Point mutations in a minibinder against the urease accessory protein UreD

The target was UreD from Fibrobacter: MQSTLRIKTCLRNGMTEIEDAFYTSPYKVMHPFHNGKHSDIMMMAASAGLLGGDHFSLQLDFKEGCDVTFLSQSYEKVFNTDGKIASKDIDINVGADARVNYMPYPAIPFAGSNYQSNVRVQIHPSATFYYTDIFTCGRTGMGEFFAMEKFQSKSRFYVGEHLAFADHTLIDPKKFDYTKIGFWGNYTHNGMMFVYSPEKEKLIQLKEKVREMGKSFDGVIGTSFAEKGLTIRALAMRGETIWDFFQNIQG

The starting design was a minibinder of 91 residues: MKAKLRENLYLDVRIFPDEKDPNYILLELTASDEETDSDDPPPVVEITQLVKKSKLKKIDELIDELVEKAKKAKNLGEIQKIFDEFFEKIK

Folding the sequences together gives this model.
Amino acid sequence: MQSTLRIKTCLRNGMTEIEDAFYTSPYKVMHPFHNGKHSDIMMMAASAGLLGGDHFSLQLDFKEGCDVTFLSQSYEKVFNTDGKIASKDIDINVGADARVNYMPYPAIPFAGSNYQSNVRVQIHPSATFYYTDIFTCGRTGMGEFFAMEKFQSKSRFYVGEHLAFADHTLIDPKKFDYTKIGFWGNYTHNGMMFVYSPEKEKLIQLKEKVREMGKSFDGVIGTSFAEKGLTIRALAMRGETIWDFFQNIQG
Amino acid sequence: MKAKLRENLYLDVRIFPDEKDPNYILLELTASDEETDSDDPPPVVEITQLVKKSKLKKIDELIDELVEKAKKAKNLGEIQKIFDEFFEKIK
């Protein structure tokens, strides 16, 4: 099934509003939840998860001055794709002086799933952007670990005209012997956050905040400066452990 | 540059010019399960970042340390961490 969600926001009367939205089944968008200048925009899906041959296109245009957190409603399940591919293509534009958090719930690749995610983010140099991506090795509560057919996640972040950071992970259990070198040791959940800010001091403060809060984190967490941003990586036994941590450090 | 980390795992370090600013390069660190003869092996883990061109000498000075740390990594998550830390160290 081909599915599309397209959202364009604008700043209107000091609040972020949805200027235009287009979506097809099974996706829906809630009316924004306002808290002062800030707005939460939630994406919902009226389906249990992704199937083989499903293509989801997400297009987000956060125009100048918008202040928003983009959320999803629940974990994204990827079912057995039965020799097919489930894919998601995400395009995000962050306009001048916008402040945006991208905070989807974790993805769960079921046994036999073949999943591809491709994310392209264009960030205006004056904007602030927090990007999160969390996924599991499978349905751990059912004893399912790295039983996917294939899992591929690509993300690219442009600041102005420059590629600032790109991350590519490929899990192919049939091709690579994970028994000799594991993917995350004994951990089952992987989280990544990339943060851009035009102000280096804010990135320094964030790195210190993560270091302090990380002392009580139930898992492994680390940070590293990029030329145009900060990377944060987390490993844990539960998705909410990572999600809650990222929620507490977002902008 | 290419290096064998262990059976069926290879490290590739690639440098590309930044098309818009000659004072920058793109540094790409790739861990893959293909042999060294491939020009563009499919990665298991790959990180690309913008880096100042003035850091080329420091990259050369630290590349052996990168390879030795990657050889000792217990898992691919540690390789990702080692890559991220290398980018920070050369800044």

All structures and binding outcomes described here came from prediction, and none was measured.

The site centred on a target strand running from His162 to Leu170. The binder's fourth strand paired with it, with backbone hydrogen bonds from Val44, Glu46, Thr48 and Leu50 to target Leu170, His168, Ala166 and Ala164, respectively. The binder's second helix began against the target loop around Phe183 and continued past target Thr169, Arg233, Lys207 and Phe225. Each mutant was made from, and compared with, the best design so far, called the template.

The first mutant changed binder valine 44 to leucine, and its complex with the target was predicted to be tighter than that of the starting design. Both residues made the backbone hydrogen bond from the fourth strand to target Leu170, but leucine also packed against Leu170 and Phe176. The longer side chain probably reached a hydrophobic patch that valine had left uncovered. Although binder Asn75 lost contact with target Gly182, this mutant became the template.

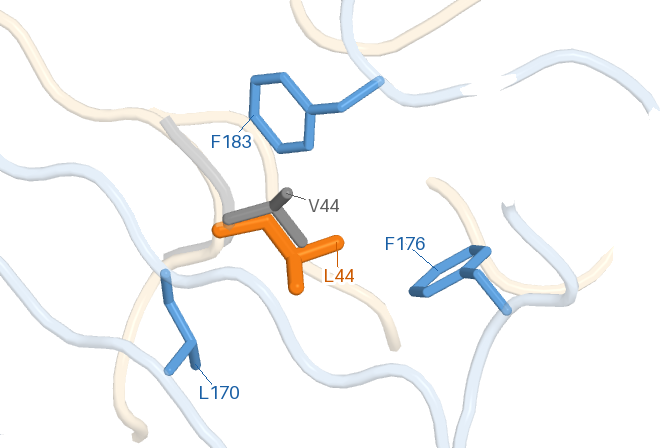
Valine 44 to leucine near target Leu170, Phe176 and Phe183, with the old side chain in gray, the new one in orange and target residues in blue. Only one of the repeated predictions is pictured each time, with dashes for its possible hydrogen bonds; only those that persist from model to model count as bonds in the text.

With leucine 76 changed to tryptophan, the binder showed a predicted loss of affinity. At the start of the second helix, leucine had rested on target Phe183, whereas tryptophan touched both Phe176 and Phe183 and made a backbone hydrogen bond to the latter. Elsewhere, the loop before the fourth strand rearranged its contacts, and binder Gln80 lost its hold on target Thr169 and Arg233. Accommodating the bulky indole may have cost more along the helix than it returned locally.

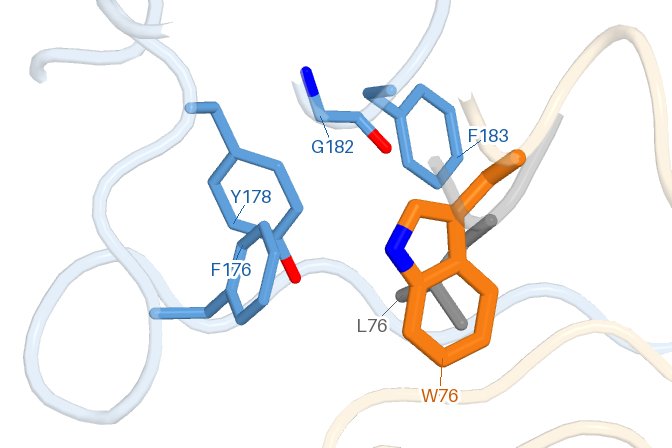
Leucine 76 to tryptophan, with target Phe176, Tyr178, Gly182 and Phe183.

When binder isoleucine 47 was changed to leucine, modelled engagement of the target waned sharply. Isoleucine, in the middle of the fourth strand, had packed against target Phe165. Leucine lost that contact and only grazed Ala166, Asp167 and Arg233. Since the two side chains are isomers, the position appeared to depend on shape, and branching at the beta carbon may also have suited the strand.

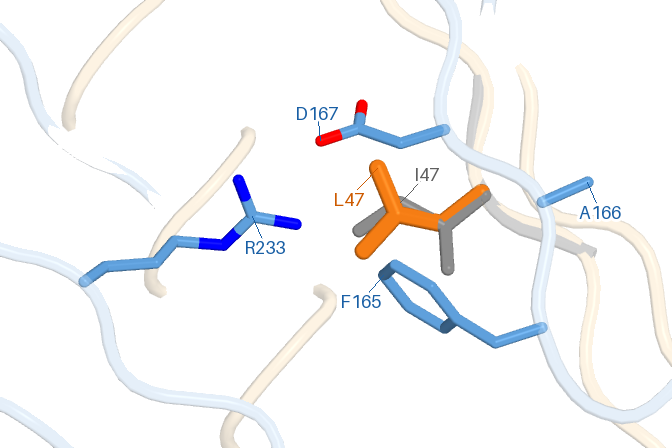
Isoleucine 47 to leucine, with target Phe165, Ala166, Asp167 and Arg233.

Computed binding strength for the lysine 91 to tyrosine mutant was lower than for the template. As the binder's last residue, lysine had lain against target Phe225 and Ala226 and hydrogen-bonded to the Ala226 backbone. Tyrosine kept contact with Ala226 but left Phe225 for Glu227, to which it hydrogen-bonded instead. Packing was also lost between binder Asn75 and target Phe183, and between binder Gln80 and target Arg233, so the cost may have been spread across the interface.

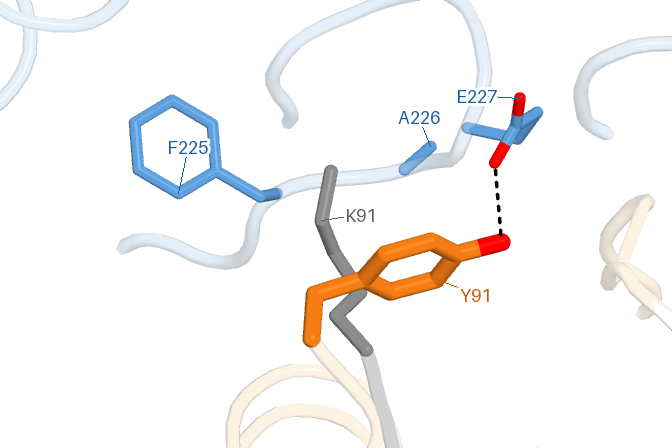
Lysine 91 to tyrosine, with target Phe225, Ala226 and Glu227.

Changing binder aspartate 33 to glutamate gave a complex predicted to be looser than the template's. From its loop, aspartate had formed a salt bridge with target Lys175 and packed against both Lys175 and Phe176. Glutamate retained only the packing against Lys175. The charge was the same, but the extra methylene probably placed the carboxylate less favorably.

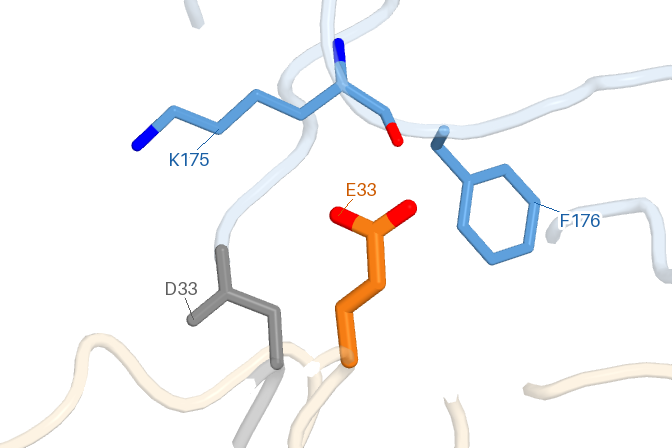
Aspartate 33 to glutamate, with target Lys175 and Phe176.

The binder carrying the mutation of glutamate 88 to glutamine showed a large loss of predicted affinity. Late in the second helix, glutamate had formed a salt bridge with target Lys207, packed against Phe225 and hydrogen-bonded to the Phe225 backbone. The neutral amide kept only the hydrogen bond. This suggested that a polar side chain of this length sat poorly here without a charge to pair with the lysine, though it did not establish that every residue would need one.

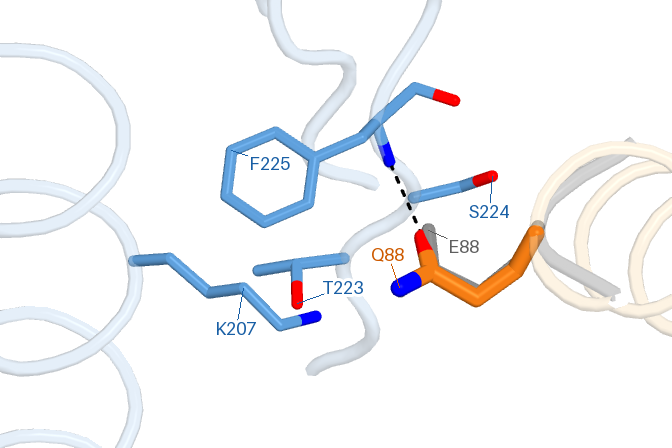
Glutamate 88 to glutamine, with target Lys207, Thr223, Ser224 and Phe225.

On mutation of binder glutamine 80 to methionine, predicted engagement fell steeply. Glutamine had reached from the second helix to hydrogen-bond with target Thr169 and lie against Arg233. The methionine mutant could not be placed with confidence, so its contacts were unknown. Methionine is similar in length but lacks the amide, and the loss of a partner for the threonine hydroxyl was one plausible cause.

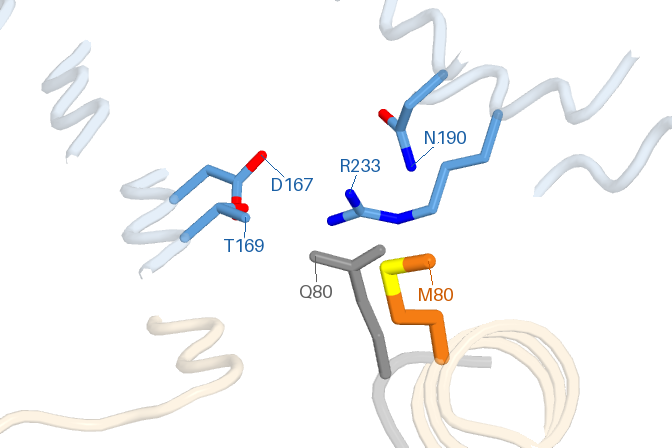
Glutamine 80 to methionine, with target Asp167, Thr169, Asn190 and Arg233.

For binder valine 45 to leucine, computed binding strength seemed level with the template. Valine, in the fourth strand, had only brushed target His168 and Phe183, and leucine added an equally faint contact with Thr169. The hydrogen bond from binder Gln80 to target Thr169 disappeared, as did the packing of binder Lys91 on target Phe225. That hydrogen bond alone was therefore unlikely to explain the sensitivity of position 80. Valine was retained.

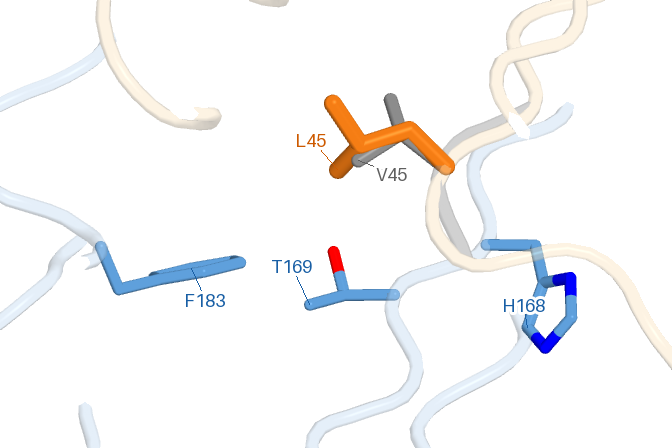
Valine 45 to leucine, with target His168, Thr169 and Phe183.

With binder aspartate 33 changed to asparagine, the complex was predicted to be about as tight as the template's. The salt bridge and packing of aspartate gave way to a hydrogen bond with the backbone of target Lys175. Taken with the glutamate mutant, this implied that a short side chain mattered more than a negative charge at this loop position. Aspartate stayed in the template.

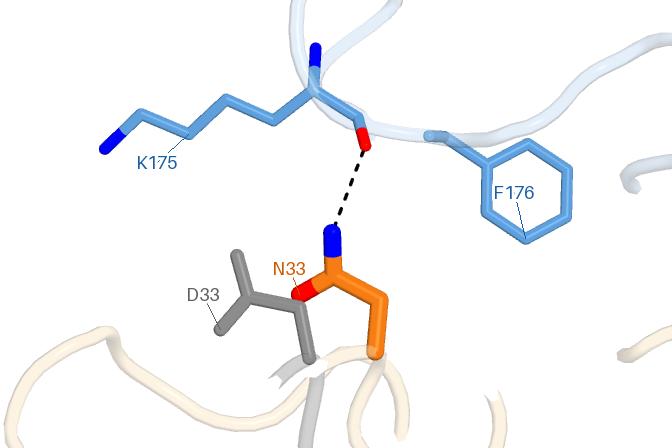
Aspartate 33 to asparagine, with target Lys175 and Phe176.

Mutation of binder lysine 81 to phenylalanine brought a gain in predicted affinity. Lysine, in the second helix, had made no lasting contact with the target. The phenyl ring settled against target Val220, Ile221, Gly222, Arg233 and Leu235. This largely nonpolar surface, with room left by the glycine, probably suited a flat ring better than a flexible, charged chain. The mutant, carrying both Leu44 and Phe81, became the template.

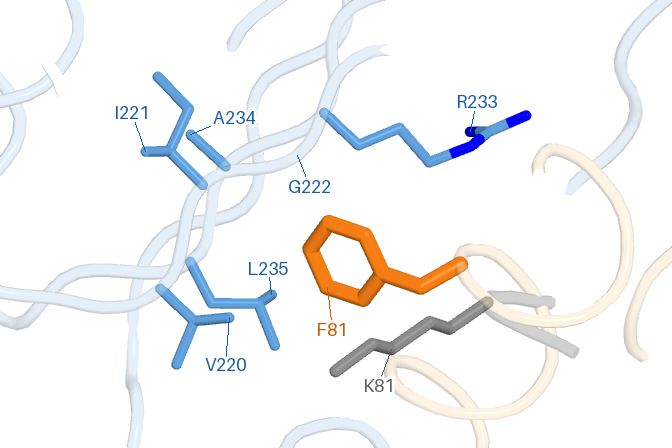
Lysine 81 to phenylalanine, with target Val220, Ile221, Gly222, Arg233, Ala234 and Leu235.

After binder leucine 50 was changed to methionine, modelled engagement persisted essentially unchanged. Leucine had packed against target His162 and Lys228 and made the strand's backbone hydrogen bond to Ala164. Methionine lacked that bond but extended its packing to Ala164 and Glu227, while binder Tyr24 gained a hydrogen bond to target Glu227. Gains and losses apparently balanced, and leucine was kept.

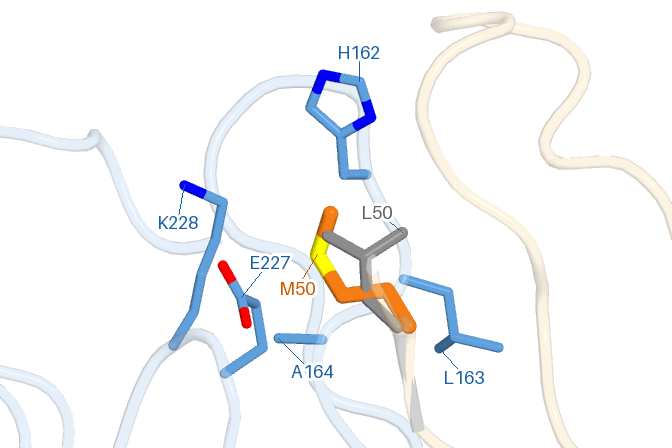
Leucine 50 to methionine, with target His162, Leu163, Ala164, Glu227 and Lys228.

The proline 41 to glutamate mutant was about level with the template in predicted binding strength. Proline, in the binder loop before the fourth strand, had scarcely reached target Lys175, whereas glutamate formed a salt bridge with it. Ion pairs on loops often return little once desolvation and lost mobility are paid for, which may have been the case here. The mutation was not carried forward.

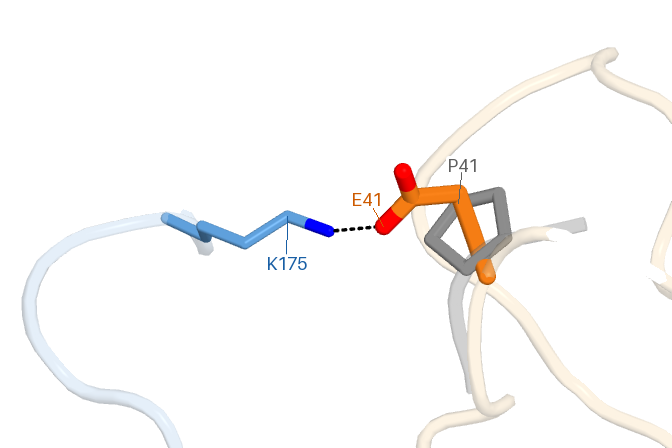
Proline 41 to glutamate, with target Lys175.

Changing binder threonine 48 to isoleucine gave a complex expected to be no tighter or looser than the template's. The backbone hydrogen bond to target Ala166 survived, and isoleucine added packing against the same residue. Both side chains are beta-branched and suit a strand, so this position seemed to contribute chiefly through its backbone. Threonine remained.

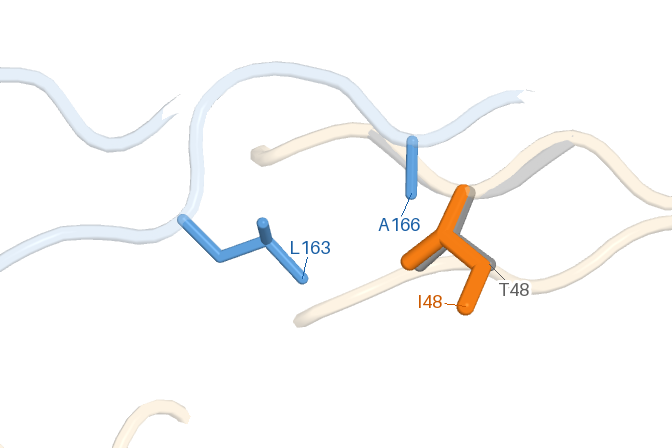
Threonine 48 to isoleucine, with target Leu163 and Ala166.

The binder with glutamate 88 changed to proline showed no appreciable change in predicted affinity. Proline kept the contact with target Ser224 but lost those with Lys207 and Phe225. Binder Lys55 gained a salt bridge to target Glu227, and binder Phe81 reached target Ala234, while binder Leu50, Asp84 and Lys91 each lost an interaction. The gains may have compensated, or Phe81 may have made this template more forgiving, but the contacts did not clearly explain why proline was tolerated when glutamine was not. Glutamate was retained.

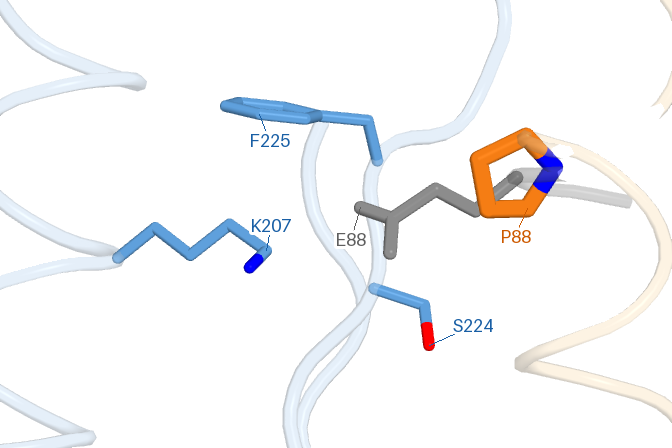
Glutamate 88 to proline, with target Lys207, Ser224 and Phe225.

The best design combined valine 44 to leucine with lysine 81 to phenylalanine. Its interface was modelled with confidence, and it was predicted to bind far better than the starting design.

Its sequence was: MKAKLRENLYLDVRIFPDEKDPNYILLELTASDEETDSDDPPPLVEITQLVKKSKLKKIDELIDELVEKAKKAKNLGEIQFIFDEFFEKIK

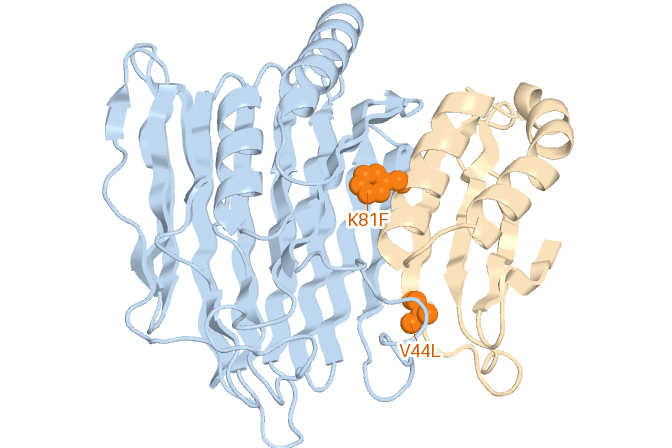
The final complex, with the target in pale blue, the binder in pale orange, and binder Leu44 and Phe81 as orange spheres.

Overall, the predictions favored a binder that paired a strand with target residues 164 to 170 and covered the nonpolar surfaces nearby. That meant leucine at binder position 44 against target Phe176, isoleucine at 47 against target Phe165, and phenylalanine at 81 over the target patch around Gly222 and Leu235. Along the helix and its tail, they preferred leucine to tryptophan at 76, glutamine to methionine at 80, and lysine to tyrosine at 91. Position 33 was best served by a short polar residue near target Lys175. At 88, glutamate paired with target Lys207 was far better than glutamine, although proline showed that the salt bridge was dispensable in the later template.

The mutations tried at binder positions 41, 45, 48 and 50 made little predicted difference, even when they added contacts. Those to avoid were the large aromatics at 76 and 91 and the seemingly conservative exchanges that altered length at 33, branching at 47, polarity at 80 or charge alone at 88.